A phenylalanine on a helix of the bacterial copper-sensing transcriptional repressor CsoR lies in the middle of the site examined here, within a hydrophobic strip bordered by polar and charged side chains. CsoR is the target, and the binder is a helical miniprotein of 90 residues. Nothing was measured: all structures and outcomes are computed predictions.

Target sequence: MSTHTTHPEIIRRLKRADGHLQSVIKMLEDGRGCLETTQQLHAVERAITNAKNTLVHDHIDHCFDESLFEKGAIEARVLMEEFKAITKYL

Starting binder sequence: NLSRRERRRNRRRRYILYRLLRFVIRVYYGEEGAEREMRRYIRRIRDASMRRIARFLYRMVVALKRRGGERAERVFRGLLEFIIDMLEAL

Predicted starting complex, target first:
Amino acid sequence: MSTHTTHPEIIRRLKRADGHLQSVIKMLEDGRGCLETTQQLHAVERAITNAKNTLVHDHIDHCFDESLFEKGAIEARVLMEEFKAITKYL
Amino acid sequence: NLSRRERRRNRRRRYILYRLLRFVIRVYYGEEGAEREMRRYIRRIRDASMRRIARFLYRMVVALKRRGGERAERVFRGLLEFIIDMLEAL
């Protein structure tokens, strides 16, 4: 997919968000305050959203290969359909 | 049930999409200077998602213009429909 291996970075971000989510679960188990817990959960939500957007951006950045298109190896209609599908997640 | 912040973002995105619709048409039909103007405009887009969509549109419309013919025209009309569909979704 990406020539610069963007997926390892996205994976690291998701793992970090997962760890943060586990901390929020523990706060709930420990009866920590509602506002404090909500603020932390909101931060997790933002981190996951950012990781998703990075994944979608990476796909958009790398889905069009002009060389393959000029050679006829990729149909423009197929590219357009793929592009339309992924942009729904933004 | 959009927040105030989301409504402002969507208004800005509609404006960008209207500009891109005009640029794609000008570029496809070979208006002198349109490609350079579109590239310049894309650099000014602050919304990371919109900027990536704009880059894809630019690369696709330039490739379609070079190709020409009935197939290119059909995909070009598909690009216009895509932009209109995005405008309607906002």
């Amino acid at each position: 997919m990406s020539t610069h291996t963007t997926h390892p970075e996205i994976i690291r971000r998701l793992k970090r968000a997962d760890g943060h989510l586990q901390s929020v679960i523990k706060m709930l188990e420990d009866g920590r305050g509602c506002l404090e817990t909500t603020q932390q959960l909101h931060a997790v939500e933002r981190a996951i959203t950012n990781a998703k957007n990075t994944l979608v951006h990476d796909h958009i950045d790398h889905c069009f290969d002009e060389s393959l298109f000029e050679k006829g190896a990729i149909e423009a209609r197929v590219l357009m359909e793929e592009f339309k599908a992924i942009t729904k997640y933004l | 049930n959009l927040s105030r912040r989301e409504r402002r973002r969507n208004r800005r995105r509609r404006y960008i999409l209207y500009r891109l619709l005009r640029f794609v048409i000008r570029v496809y039909y070979g208006e002198e200077g349109a490609e350079r103007e579109m590239r310049r405009y894309i650099r000014r887009i602050r919304d990371a998602s919109m900027r990536r969509i704009a880059r894809f549109l630019y690369r696709m419309v330039v490739a379609l213009k070079r190709r020409g013919g009935e197939r290119a025209e059909r995909v070009f009309r598909g690009l216009l429909e895509f932009i209109i569909d995005m405008l309607e979704a906002l």

In the starting design, binder Ile53, Phe56 and Phe82 surround that phenylalanine, target Phe83. Binder helix 3 runs from target His57 to Phe69, while helix 4 lies against target Ala76, Met80 and Lys84. All edits are to the binder, and each candidate is built on, and compared with, the best design so far.

The first candidate is Ser49His + Phe82Asp. Binder Ser49, in helix 3, hydrogen-bonds to target His57 and touches target Leu90, while binder Phe82, in helix 4, rests against target Met80, Phe83, Lys84 and Thr87. The candidate ranks lower than the start. It has no reliably placed complex; a carboxylate on a largely hydrophobic surface is a plausible cause, but either edit could be responsible.

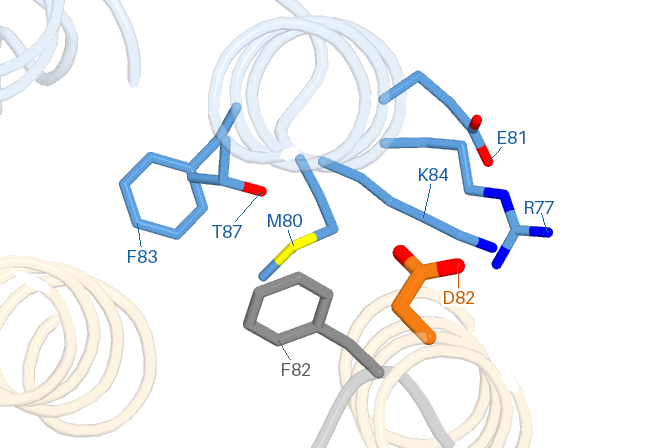
Phe82Asp, with the old side chain in gray, the new one in orange, and target residues including Met80, Phe83 and Lys84 in blue. Here and below, any dashes link polar atoms that lie close in one sampled model; the discussion ignores those that don't recur across predictions.

Ser49Ala removes only the hydroxyl from the serine that meets target His57 and Leu90. Predicted affinity decreases. The binder's position is too uncertain to assign new contacts, but alanine cannot make the side-chain hydrogen bond to target His57, which suggests that this bond is useful.

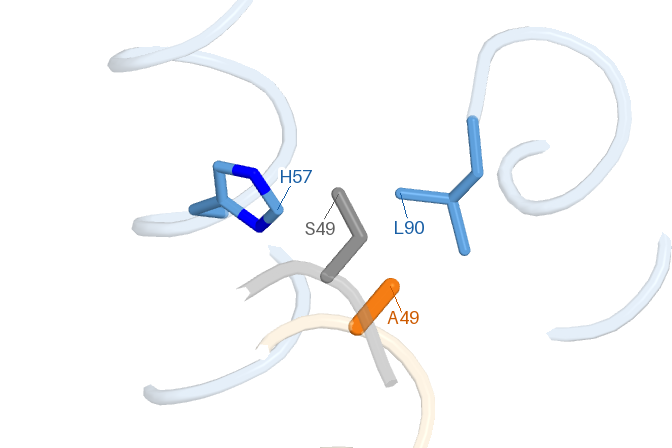
Ser49Ala beside target His57 and Leu90.

Phe56Asn replaces a helix 3 ring that lies against target Cys63, Phe64 and Phe83. This candidate is a poorer predicted binder. No dependable arrangement of the chains emerges, probably because a small polar amide cannot fill the hydrophobic space the ring occupied.

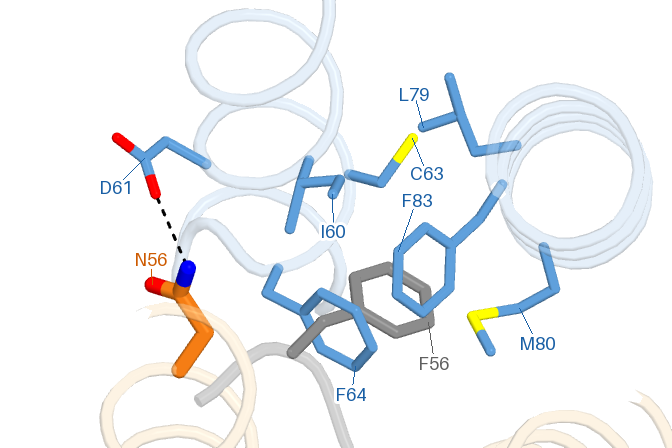
Phe56Asn among target Cys63, Phe64, Leu79 and Phe83.

Leu64Tyr enlarges a helix 3 residue that only grazes target Phe69 and Ala76. The edit is computed to be unfavorable. The tyrosine may be too bulky or polar here, although there is no trustworthy structure against which to check this.

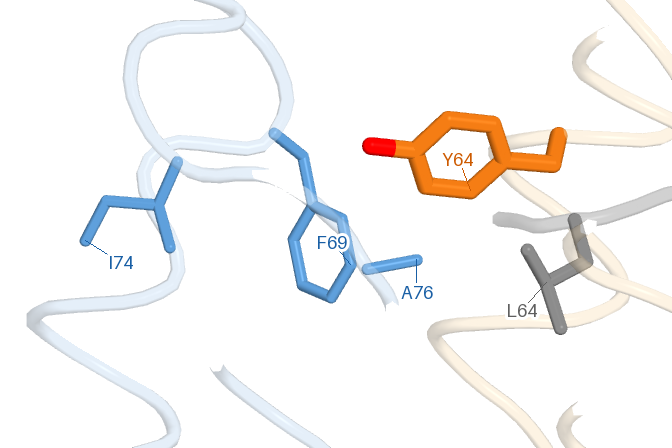
Leu64Tyr near target Phe69, Ile74 and Ala76.

Arg59Tyr changes a helix 3 arginine that leans on target Phe64, hydrogen-bonds to its backbone and forms a salt bridge with target Glu66. The candidate ranks lower, leaving the start as the best design so far. Its contacts cannot be placed with confidence, but tyrosine lacks the positive charge and flexible reach that seem to suit this acidic edge.

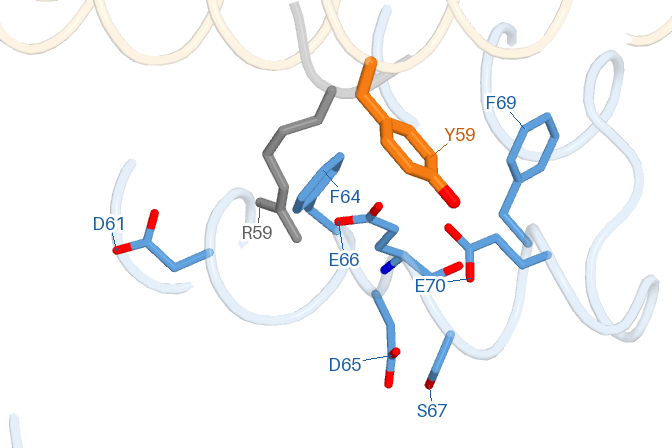
Arg59Tyr with target Asp61, Phe64 and Glu66.

Leu57Phe + Arg71Glu alters positions in helices 3 and 4, respectively, neither in steady contact with the target. Predicted affinity increases, and both edits are carried forward. Binder Phe57 now reaches target Phe83, while binder Glu71 still has no steady partner. Elsewhere, binder Arg59 adds packing against target Glu66, and binder Phe82 loses target Thr87. The new aromatic contact is an attractive explanation, but its effect cannot be separated from that of the charge reversal.

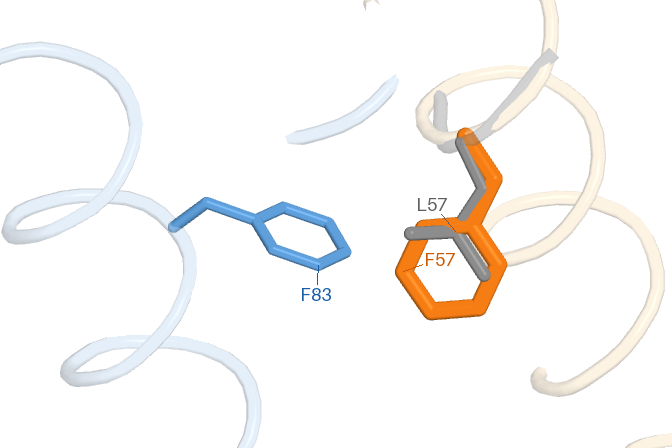
Leu57Phe next to target Phe83.

Met60Gly removes a helix 3 side chain that now touches target Phe64, Phe69 and Leu79. The result is a poorer predicted binder. Glycine scarcely reaches target Phe69, and binder Arg59 loses its packing and backbone hydrogen bond with target Phe64. New contacts elsewhere, including binder Phe56 with target Phe69, apparently do not compensate for the missing hydrophobic bulk; glycine may also loosen the helix.

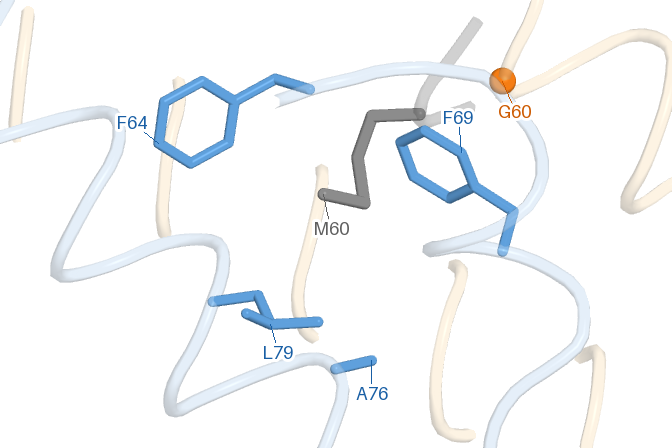
Met60Gly with target Phe64, Phe69, Ala76 and Leu79.

Arg59Asn shortens the arginine, which at this stage hydrogen-bonds to the backbone of target Asp61 and Phe64, lies along target Phe64 and Glu66, and pairs with the latter's charge. Predicted affinity decreases. Asparagine keeps only the packing against target Phe64, and the salt bridge from binder Arg66 to target Glu70 also disappears. As with tyrosine, the likely problem is a neutral side chain that cannot reproduce arginine's polar contacts.

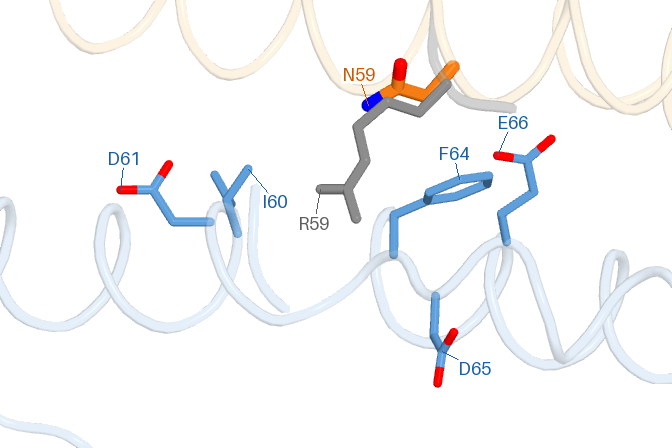
Arg59Asn alongside target Asp61, Phe64 and Glu66.

Arg52Gly + Phe56Asn changes neighboring turns of helix 3. Binder Arg52 touches target His57 and forms a salt bridge with target Asp61, while binder Phe56 sits among target Cys63, Phe64, Leu79 and Phe83. The candidate ranks far lower. Its placement is unreliable, plausibly because polar and hydrophobic anchors are lost together. Phe56Asn was already unfavorable in the starting design, and the glycine's share is unknown.

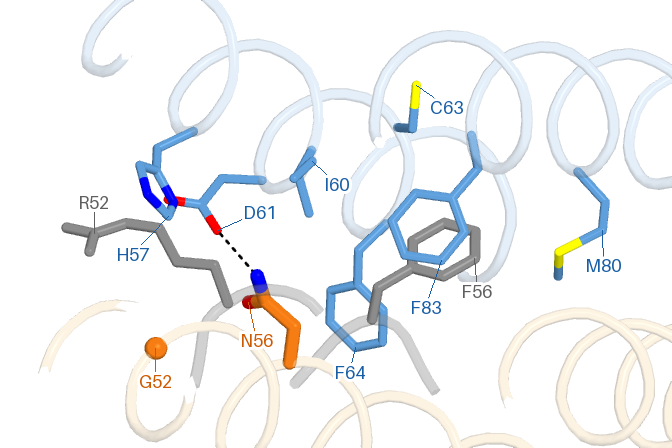
Arg52Gly + Phe56Asn with target His57, Asp61, Phe64 and Phe83.

Arg52His puts an imidazole in place of the same arginine, next to target His57 and Asp61. This candidate is a better predicted binder and becomes the best design so far. Histidine stays against target His57 and replaces the salt bridge to target Asp61 with a hydrogen bond. Binder Ser49 gains packing with target His57, and binder Ile53 with target Leu90. A compact polar ring may let this part of the helix settle closer.

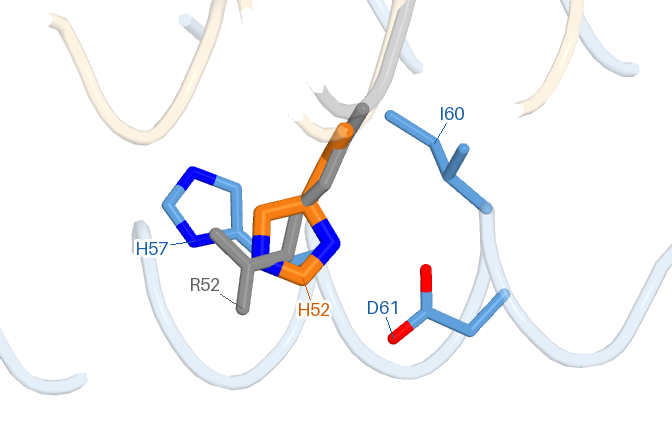
Arg52His beside target His57, Ile60 and Asp61.

Arg74Glu reverses a charge in helix 4 that lay near target Arg77 at the start but now has no steady target contact. Predicted affinity is essentially unchanged, and the edit is not kept. Glutamate finds no lasting partner either, which probably explains the indifference.

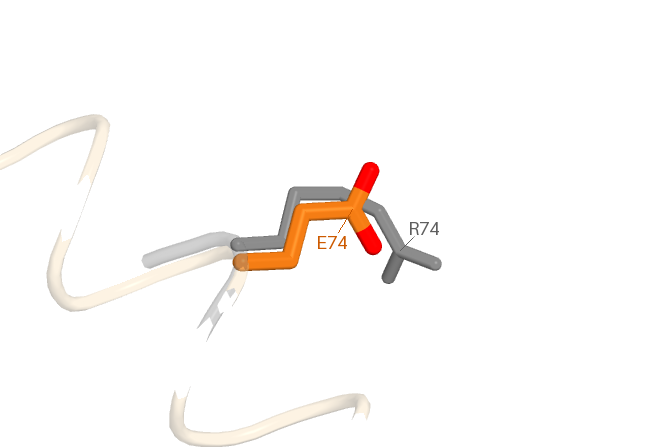
Arg74Glu, with no target residue close enough to be drawn.

Met60Ile substitutes a branched side chain for the methionine, now in contact with target Phe64, Phe69, Leu79 and Met80. The candidate ranks about the same, so methionine stays. Isoleucine retains target Phe64 and Met80; set beside the glycine result, this suggests that partial hydrophobic coverage is enough.

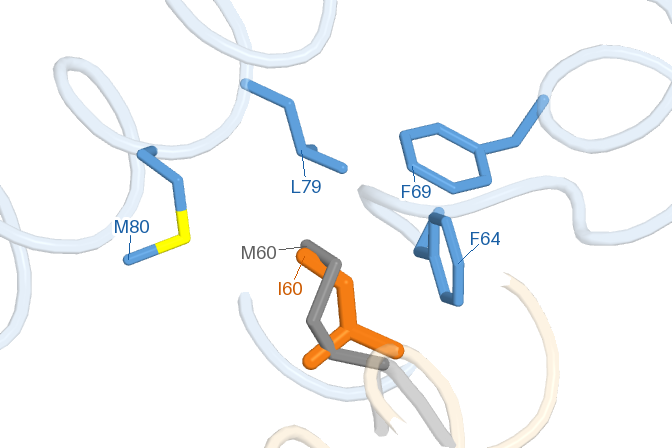
Met60Ile among target Phe64, Phe69, Leu79 and Met80.

Ala48Leu + Phe56Leu introduces a pair of leucines into helix 3. Binder Ala48 only brushes target His57, whereas binder Phe56 contacts target Cys63, Phe64, Leu79, Met80 and Phe83. Predicted affinity decreases sharply. No reliable complex is obtained. Loss of the aromatic ring would fit the earlier results at position 56, though crowding at position 48 cannot be excluded.

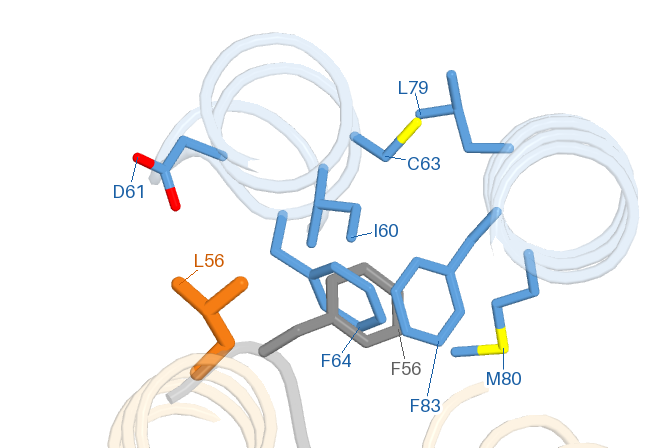
Phe56Leu with target Cys63, Phe64, Met80 and Phe83.

Met60Leu offers another aliphatic replacement for the methionine lying against target Phe64, Phe69, Leu79 and Met80. The edit is computed to be roughly neutral and is not carried forward. Leucine keeps only target Phe69, and binder Leu79 loses contact with target Met80. Hydrophobic bulk again appears to matter more here than the particular neighbors it reaches.

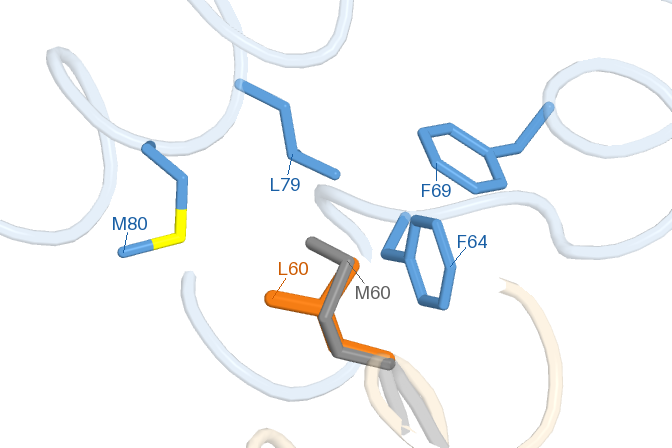
Met60Leu near target Phe64, Phe69, Leu79 and Met80.

Phe82Leu trims the helix 4 residue that covers target Met80, Phe83 and Lys84. The candidate ranks higher, and the edit is retained. Leucine reaches the same target residues. Binder Ala63 and Arg66 gain packing and a salt bridge, respectively, with target Glu66, and binder Glu71 meets target Gly72. Meanwhile, binder Ile53, Phe56 and Met60 lose target Leu90, Met80 and Leu79, respectively. The smaller side chain may let the helices reseat, but these mixed changes give no clear explanation.

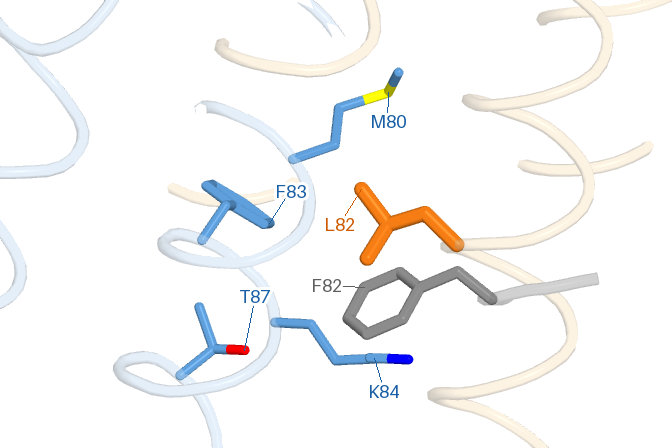
Phe82Leu beside target Met80, Phe83, Lys84 and Thr87.

Phe56Leu + Glu71Trp edits both interface helices. Binder Phe56 contacts target Cys63, Phe64, Leu79 and Phe83, and binder Glu71 now lies against target Gly72 and Ala73, hydrogen-bonding to the latter's backbone. The pair is computed to be strongly unfavorable. The new contacts are uncertain. Both candidates containing Phe56Leu fall far in rank, which points toward the lost ring, but that edit is never tested alone and tryptophan could also disrupt the contact at target Ala73.

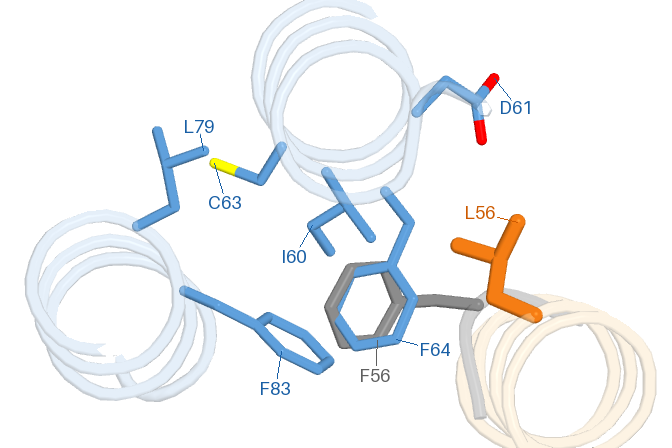
Phe56Leu among target Cys63, Phe64, Leu79 and Phe83.

The best design overall carries Arg52His + Leu57Phe + Arg71Glu + Phe82Leu. It ranks far higher than the start, and its interface is predicted with confidence.

Final binder sequence: NLSRRERRRNRRRRYILYRLLRFVIRVYYGEEGAEREMRRYIRRIRDASMRHIARFFYRMVVALKRRGGEEAERVFRGLLELIIDMLEAL

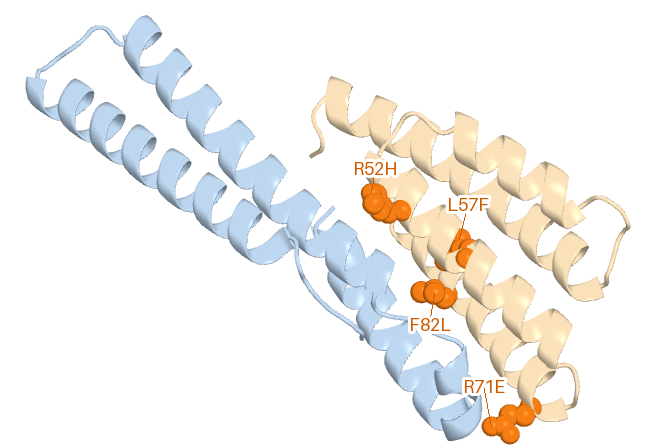
The whole final complex, with the target in pale blue, the binder in pale orange and the side chains that differ from the start as orange spheres.

For this target, the predictions favor a hydrophobic face built around target Phe83, which binder Ile53, Phe56, Phe57, Leu82 and Met86 all contact. Binder position 56 is best left as phenylalanine, spanning target Phe64 and Phe83. Phenylalanine at binder position 57 and glutamate at 71 are favored as a pair, with their separate contributions unknown. Binder position 82 prefers leucine to phenylalanine, and position 60 accepts methionine, isoleucine or leucine about equally.

Around this face, the predictions favor polar side chains matched to the target's rim: serine at binder position 49 for target His57, histidine at 52 for target His57 and Asp61, and arginine at 59 for the target backbone near Phe64. In the final model, binder Arg66, Arg67 and Asp85 also form salt bridges with target Glu66, Glu70 and Lys84, respectively, though no edit tests them. The changes to avoid in the binder are alanine at 49, asparagine at 56, asparagine or tyrosine at 59, glycine at 60 and tyrosine at 64. Leucine at 48 or 56, histidine at 49, glycine at 52, tryptophan at 71 and aspartate at 82 are also suspect, but they appear only in paired edits that lower predicted affinity.